# Mutations in a minibinder against a DUF3108 domain-containing protein

The target was a DUF3108 domain-containing protein from unclassified Psychrosphaera.

Target sequence: MQANTYDPLLVFEILRLNLSSKNFDTSYQVYDDAKIKDYLFVNEGTEVISTNVSEPECVKVTRVRKNSTRKTTFWFSEKYNFVPVKVLQKKDGDEVATMIIDSIELK

Starting binder sequence: ESEDESAKLTTPIELRNGKRRRVTLVADADGRITIVEDEDEDEELSDEEREDLADIDVALKSLRIYLIEVVEALRRRRRR

The two are predicted to dock like this:
């Protein structure tokens, strides 16, 4: 077994930790759906986005796929310890699924 | 009870075809996550719709971890 094979959730957690340390890796070997795949990421820089909760500055990261028009963009928010507060999936240039946080309440 | 720490996060998810999911994550003081999905009572998701949501579903798992971290941090502040 290769020492650097991840599962999809672990990749997200490593991306989050790396961004908090101002590091970024573009490629991961991932064990996904009983196969080893290469996950490829592009760091598109920072931008401020608007949510119902706040206007956080985020690092925009896009997962690209070899042999597919699917791209998934994640907005990792520094304010929320680099969790993804917005996710946008595209296929053939069309937006096909969107997640954006609506509320965060602490008691 | 009113003195227990908790965290709640709500995130709507929208598909291109107008299908919607609304996911609420609640972490209580014991670190238990309660998930409430408020979605349209729709037909089963197609294979393409499942693919459209796959990376969002992973992001939701990352948000669960964040909520646990926040509740644990609040507990530590209360115990000083």
């Amino acid at each position: 077994m290769q020492a650097n094979t991840y599962d999809p959730l672990l990749v997200f957690e490593i991306l989050r930790l790396n961004l908090s340390s101002k590091n970024f890796d573009t490629s991961y070997q991932v064990y996904d759906d009983a196969k080893i795949k290469d996950y490829l990421f592009v760091n598109e820089g920072t931008e401020v986005i608007s949510t119902n909760v706040s206007e956080p500055e985020c690092v925009k990261v896009t997962r690209v796929r070899k042999n597919s028009t699917r791209k998934t963009t994640f907005w990792f928010s520094e304010k929320y310890n680099f969790v993804p507060v917005k996710v946008l999936q595209k296929k053939d240039g069309d937006e096909v699924a969107t997640m954006i946080i609506d509320s965060i309440e602490l008691k | 009870e009113s003195e227990d720490e908790s965290a709640k996060l709500t995130t709507p998810i929208e598909l291109r075809n107008g299908k919607r999911r609304r996911v609420t994550l609640v972490a209580d003081a014991d670190g238990r996550i309660t998930i409430v999905e408020d979605e349209d009572e729709d037909e089963e998701l197609s294979d393409e719709e499942r693919e459209d949501l796959a990376d969002i579903d992973v992001a939701l798992k990352s948000l669960r971890i964040y909520l646990i971290e926040v509740v644990e941090a609040l507990r530590r502040r209360r115990r000083r």

All structures and binding effects described here were computed, and none was measured.

## 1. L15F and I56L

L15, in the binder's first strand, rested on target A97, while I56, in its helix, packed against target V87, A97, T98 and M99. Predicted affinity was far lower than for the starting design, which remained the reference. No reliable pose emerged. Both residues had met A97, so a bulkier ring and a differently branched side chain may have crowded the same spot.

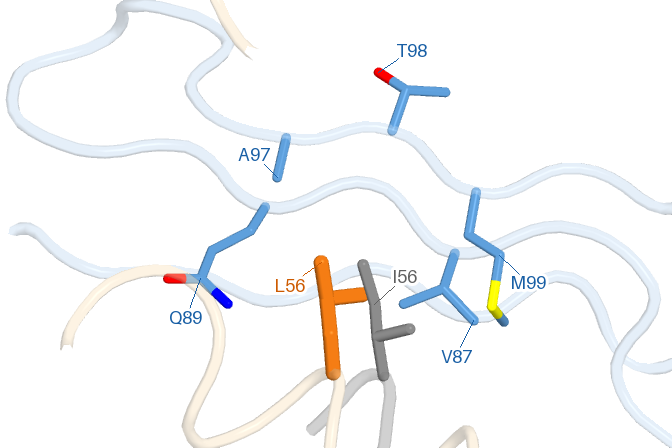
I56L near target V87, A97, T98 and M99, with the old side chain gray, the new one orange and target residues blue. Each close-up shows one of several predicted models, with close polar atoms joined by dashes; some don't hold up in repeat predictions, and the text doesn't count them.

## 2. K8I, E48D and Y66E

Strand residue K8 paired its backbone with target E105. In the helix, E48 formed a salt bridge to target K91, and Y66 lay against target Y80, N81 and V83. This mutant came out far behind in the prediction. I8 kept the pairing, but the shorter D48 lost the bridge. E66 gave up Y80 and bridged to target R16, which binder E69 released. Trading aromatic packing for a borrowed salt bridge may have been costly, although its share was not isolated.

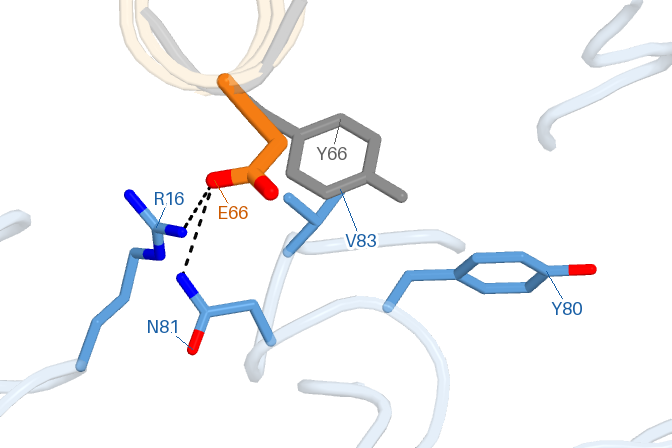
Y66E with target R16, Y80, N81 and V83.

## 3. S62D and L63T

In the binder's helix, S62 hydrogen-bonded to target E13 and L63 packed on target V83 and M99. The calculation strongly disfavored the pair, and the binder could not be placed with confidence. Aspartate could have repelled E13, while threonine offered less nonpolar surface than leucine.

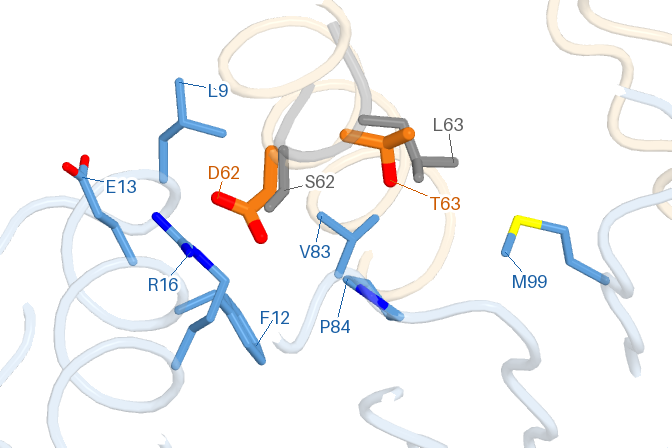
S62D and L63T with target F12, E13, V83 and M99.

## 4. I13S and D55Q

Strand residue I13 touched target M99. Helix residue D55 formed salt bridges with target R63 and R65, hydrogen-bonded to T72 and lay against F74. These mutations were predicted to weaken binding greatly, leaving no dependable pose. Losing either the hydrophobic cover on M99 or the charge facing the arginines could have been responsible.

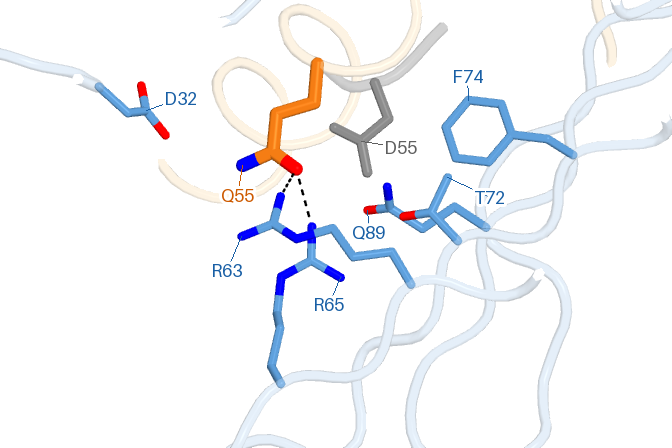
D55Q with target R63, R65, T72 and F74.

## 5. D4E, I56V and V58A

Loop residue D4 grazed target K107. In the helix, I56 packed on target V87, A97, T98 and M99, and V58 on target P8, L9 and F12. Predicted affinity was essentially unchanged, and the reference stood. E4 made no lasting contact, V56 retained V87 and M99, and A58 retained F12. Both helix sites apparently tolerated smaller nonpolar residues.

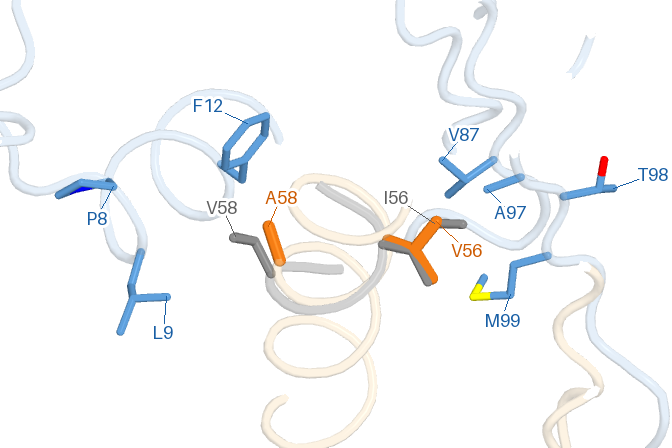
I56V and V58A with target P8, L9, F12, V87 and M99.

## 6. S6T and L9A

In the binder's first strand, S6 made backbone hydrogen bonds with target K107, and L9 packed on target I104. The mutant came out level with the reference in the prediction and was not kept. T6 preserved the pairing, whereas A9 scarcely reached the target, suggesting that the leucine's packing was dispensable.

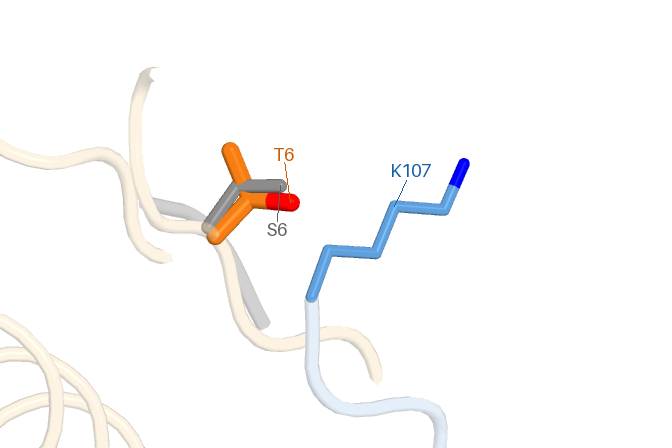
S6T beside target K107.

## 7. K8S, P12Y and L74M

Strand residues K8 and P12 respectively paired with target E105 and rested on target D102, while L74, in the helix, brushed target L106 and K107. Predicted affinity was higher, and all three mutations entered the new reference. S8 kept its pairing, M74 packed on L106, and Y12 made a backbone hydrogen bond with target I100, whose bond to binder T11 disappeared. Proline lacks an amide hydrogen, so replacing it plausibly completed the strand pairing, though the mutations were not tested separately.

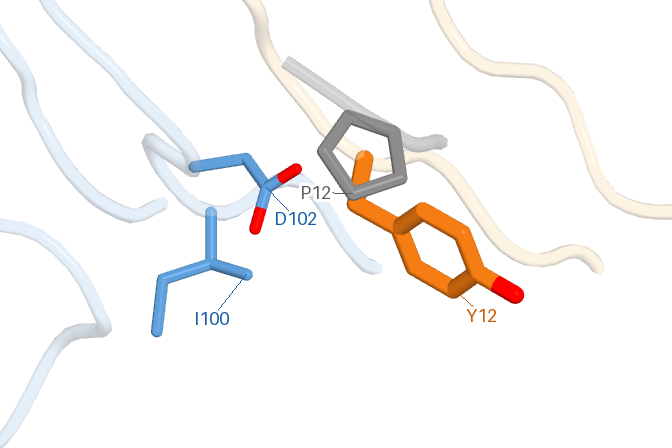
P12Y with target I100 and D102.

## 8. Y12R and R16K

Binder Y12 paired with the backbone of target I100, and loop residue R16 both paired with and packed on target V96. The calculation showed no clear preference, so the reference was retained. Both pairings survived, and R12 and K16 added salt bridges to target D102 and D94, respectively. Such bridges may gain little when they compete with water. Position 12 seemed to depend more on its backbone than on a tyrosine ring.

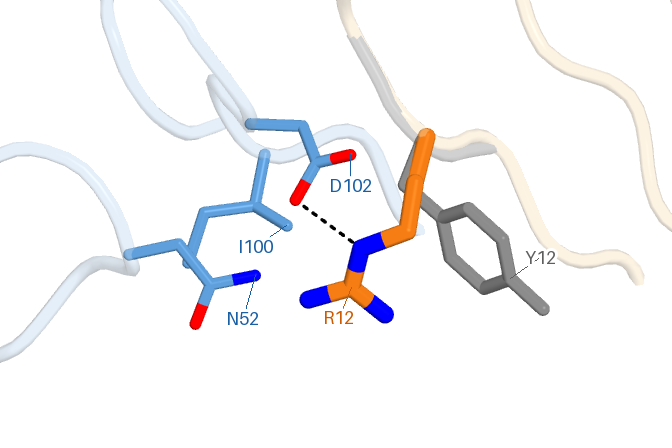
Y12R with target N52, I100 and D102.

## 9. T10Y and E14Q

Strand residue T10 paired with target D102 and S103 and also hydrogen-bonded to S103 through its side chain. Binder E14 paired with target T98. Together the mutations were expected to hurt binding. The backbone bonds persisted, but Y10 lay on target S103 and E105 without the side-chain hydrogen bond. Since Q14 changed no contact, the loss of threonine's well-placed hydroxyl was the likelier cause.

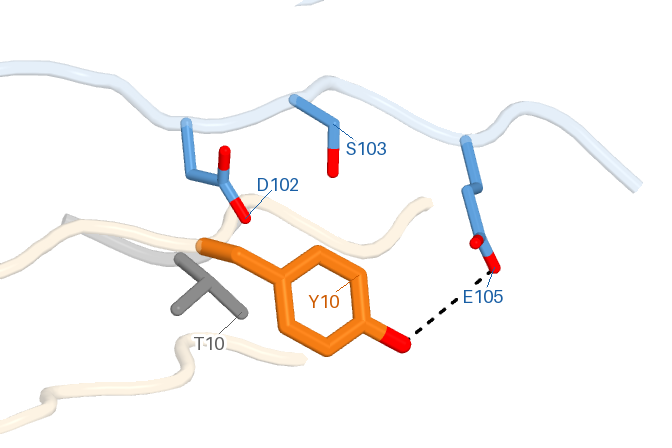
T10Y with target D102, S103 and E105.

## 10. E5V and M74Q

The binder's loop residue E5 skimmed target K107, and helix residue M74 packed on target L106. Predicted affinity hardly moved, and neither mutation was kept. V5 remained marginal and Q74 still lay on L106, implying that this contact did not require methionine.

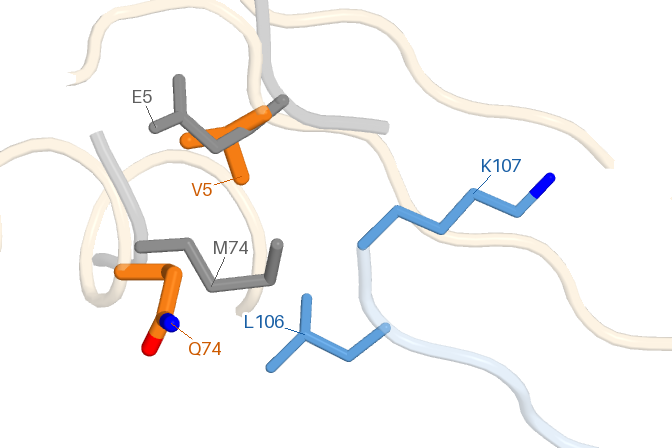
M74Q and E5V with target L106 and K107.

## 11. E14L and R16L

Binder E14 and R16 held the end of the strand pairing through backbone bonds to target T98 and V96. This mutant fell far behind in the prediction. Both bonds vanished, L14 packed on target M99, and the strand slipped by one residue, with binder L9 replacing S8 opposite target E105. The new leucines may have sought burial at the expense of the original alignment.

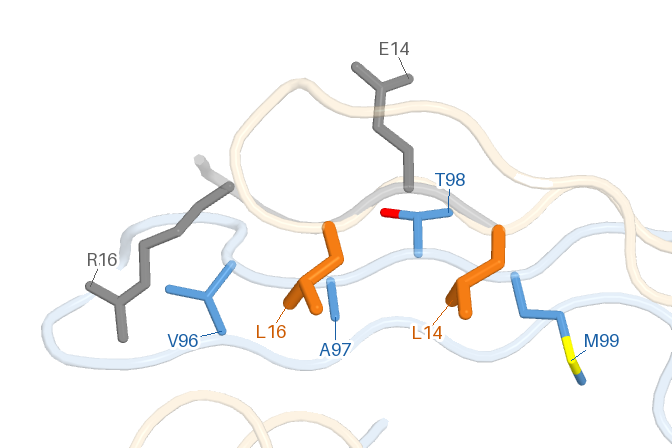
R16L and E14L with target V96, A97, T98 and M99, the old binder being laid onto the new pose.

## 12. E5S, S8T and E14G

Loop residue E5 lightly touched target K107, while strand residues S8 and E14 paired with target E105 and T98. The mutations were expected neither to help nor to hurt, and the reference stayed. Contacts were unchanged, even with glycine at 14, suggesting that these strand positions contributed mainly through their backbones.

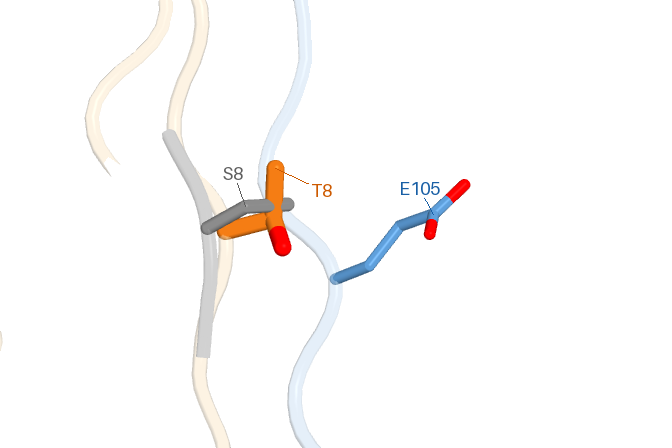
S8T beside target E105.

## 13. S8Y, D52R and L53V

Strand residue S8 paired with target E105. In the helix, D52 formed a salt bridge with target R70 and touched Q89 and V96, while L53 only just reached target A97. Predicted affinity was much lower. Y8 kept its pairing and V53 drew away, but R52 placed a positive charge beside R70, and the bridge from binder E48 to target K91 was also lost. Charge reversal on this basic patch was the most plausible explanation.

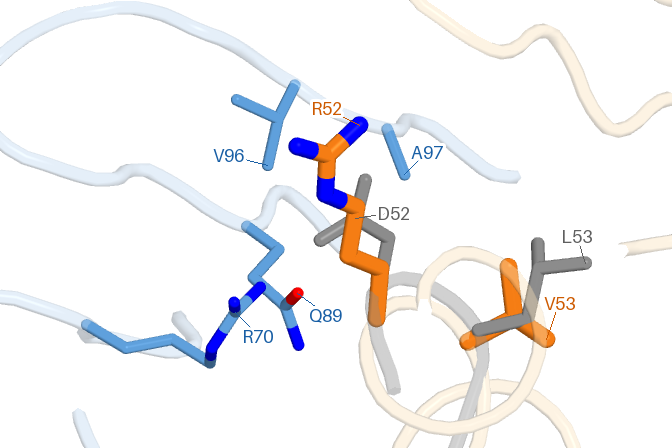
D52R and L53V with target R70, Q89, V96 and A97.

## 14. E51Q, L53V and D55K

Along the binder's helix, E51 bridged to target R70, L53 grazed target A97, and D55 bridged to target R63 and R65. The calculation disfavored this combination. Q51 lost its bridge, V53 stayed peripheral, and K55 faced both arginines with a like charge. As with the D55Q mutant, removing the acid probably contributed, although the smaller penalty here could not rank lysine against glutamine because the accompanying mutations differed.

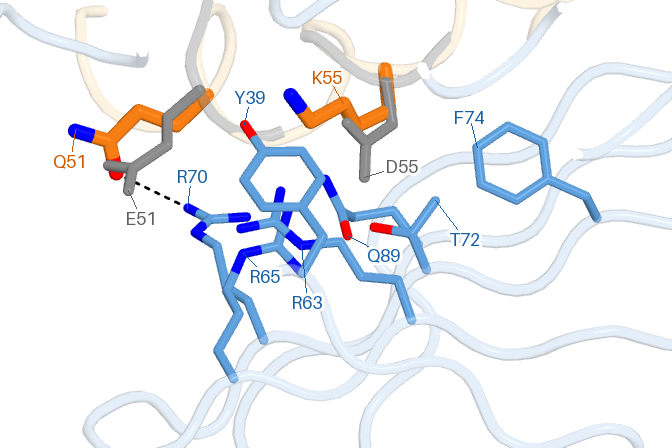
D55K and E51Q with target R63, R65, R70, T72 and Q89.

## 15. T10N, K61I and L63D

Strand residue T10 engaged target D102 and S103. In the helix, K61 lay on target L9, and L63 on target V83 and M99. The mutant was predicted to weaken binding. I61 kept its contact, but N10 retained only backbone bonds and D63 largely withdrew from its nonpolar partners. Either loss could have mattered, in keeping with the earlier T10Y and L63T mutants.

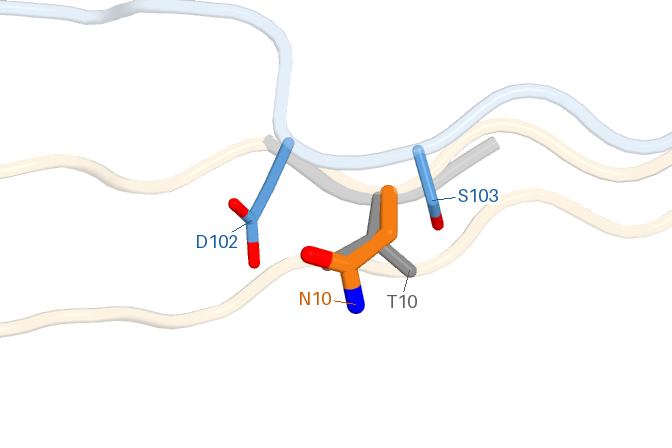
T10N with target D102 and S103.

## 16. V26T and S62M

V26, in the binder's second strand, had no persistent target contact, and helix residue S62 hydrogen-bonded to target E13. This mutant came out ahead in the prediction and became the reference with both mutations. T26 stayed clear of the target, whereas M62 packed against target F12, E13, R16 and P84. The long, flexible side chain probably filled space that serine had left empty, outweighing the lost hydrogen bond.

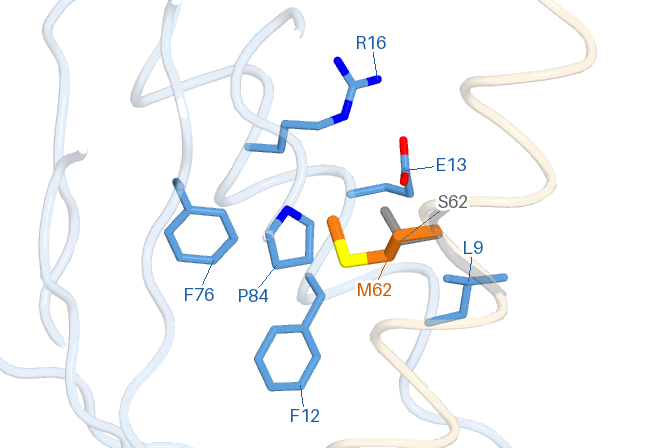
S62M with target F12, E13, R16 and P84.

## 17. T11I, V58F and M62A

Strand residue T11 touched target M99. In the helix, V58 packed on target L9 and F12, and M62 on target F12, E13, R16 and P84. Predicted affinity was lower. I11 added contact with target I100 and F58 exchanged target L9 for P8, while A62 reached only P84. Emptying the space filled by methionine was a likely cause, though the larger residues at 11 and 58 may also have contributed.

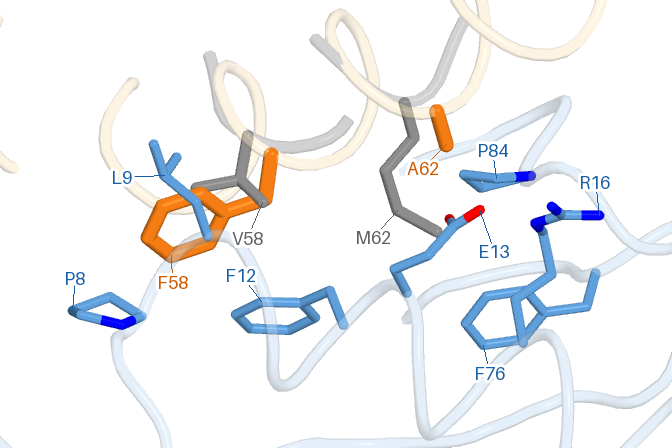
M62A and V58F with target P8, L9, F12, E13, R16 and P84.

## The final design and what the target favored

The best design was mutant 16, which carried K8S, P12Y, V26T, S62M and L74M. Its interface was modelled with confidence, and its predicted affinity exceeded that of the starting binder.

Final binder sequence: ESEDESASLTTYIELRNGKRRRVTLTADADGRITIVEDEDEDEELSDEEREDLADIDVALKMLRIYLIEVVEAMRRRRRR

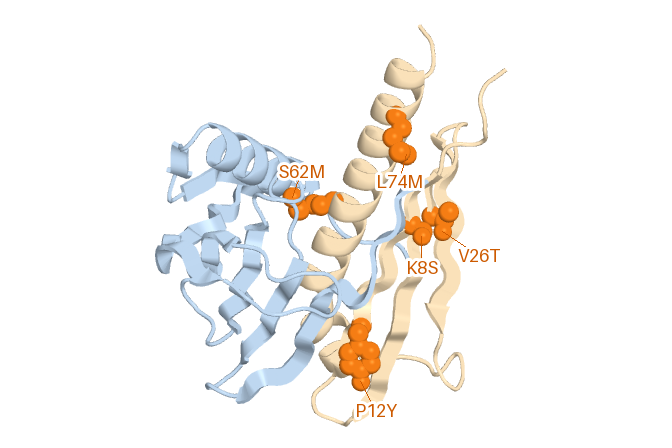
The final complex, with the target pale blue, the binder pale orange and side chains that differ from the start as orange spheres.

The predictions favored a binder strand paired along target V96 to K107, with a backbone donor at position 12 and threonine at 10 to bond with target S103. Binder positions 6, 8 and 14 accepted some side-chain variation while the pairing held.

On the binder's helix, they favored acids at 52 and 55, facing target R70, R63 and R65, and a long nonpolar residue at 62, between target F12 and P84. Hydrophobic residues at 13, 56 and 63 covered target M99 and its surroundings, and tyrosine at 66 lay against target Y80 and V83.

Since mutations were always combined, individual preferences remained inferences. The calculations argued against positive charge facing the basic patch, polar replacements at binder positions 13 and 63, acids at 62 and 66, the pairing of L15F with I56L, and leucines at both 14 and 16.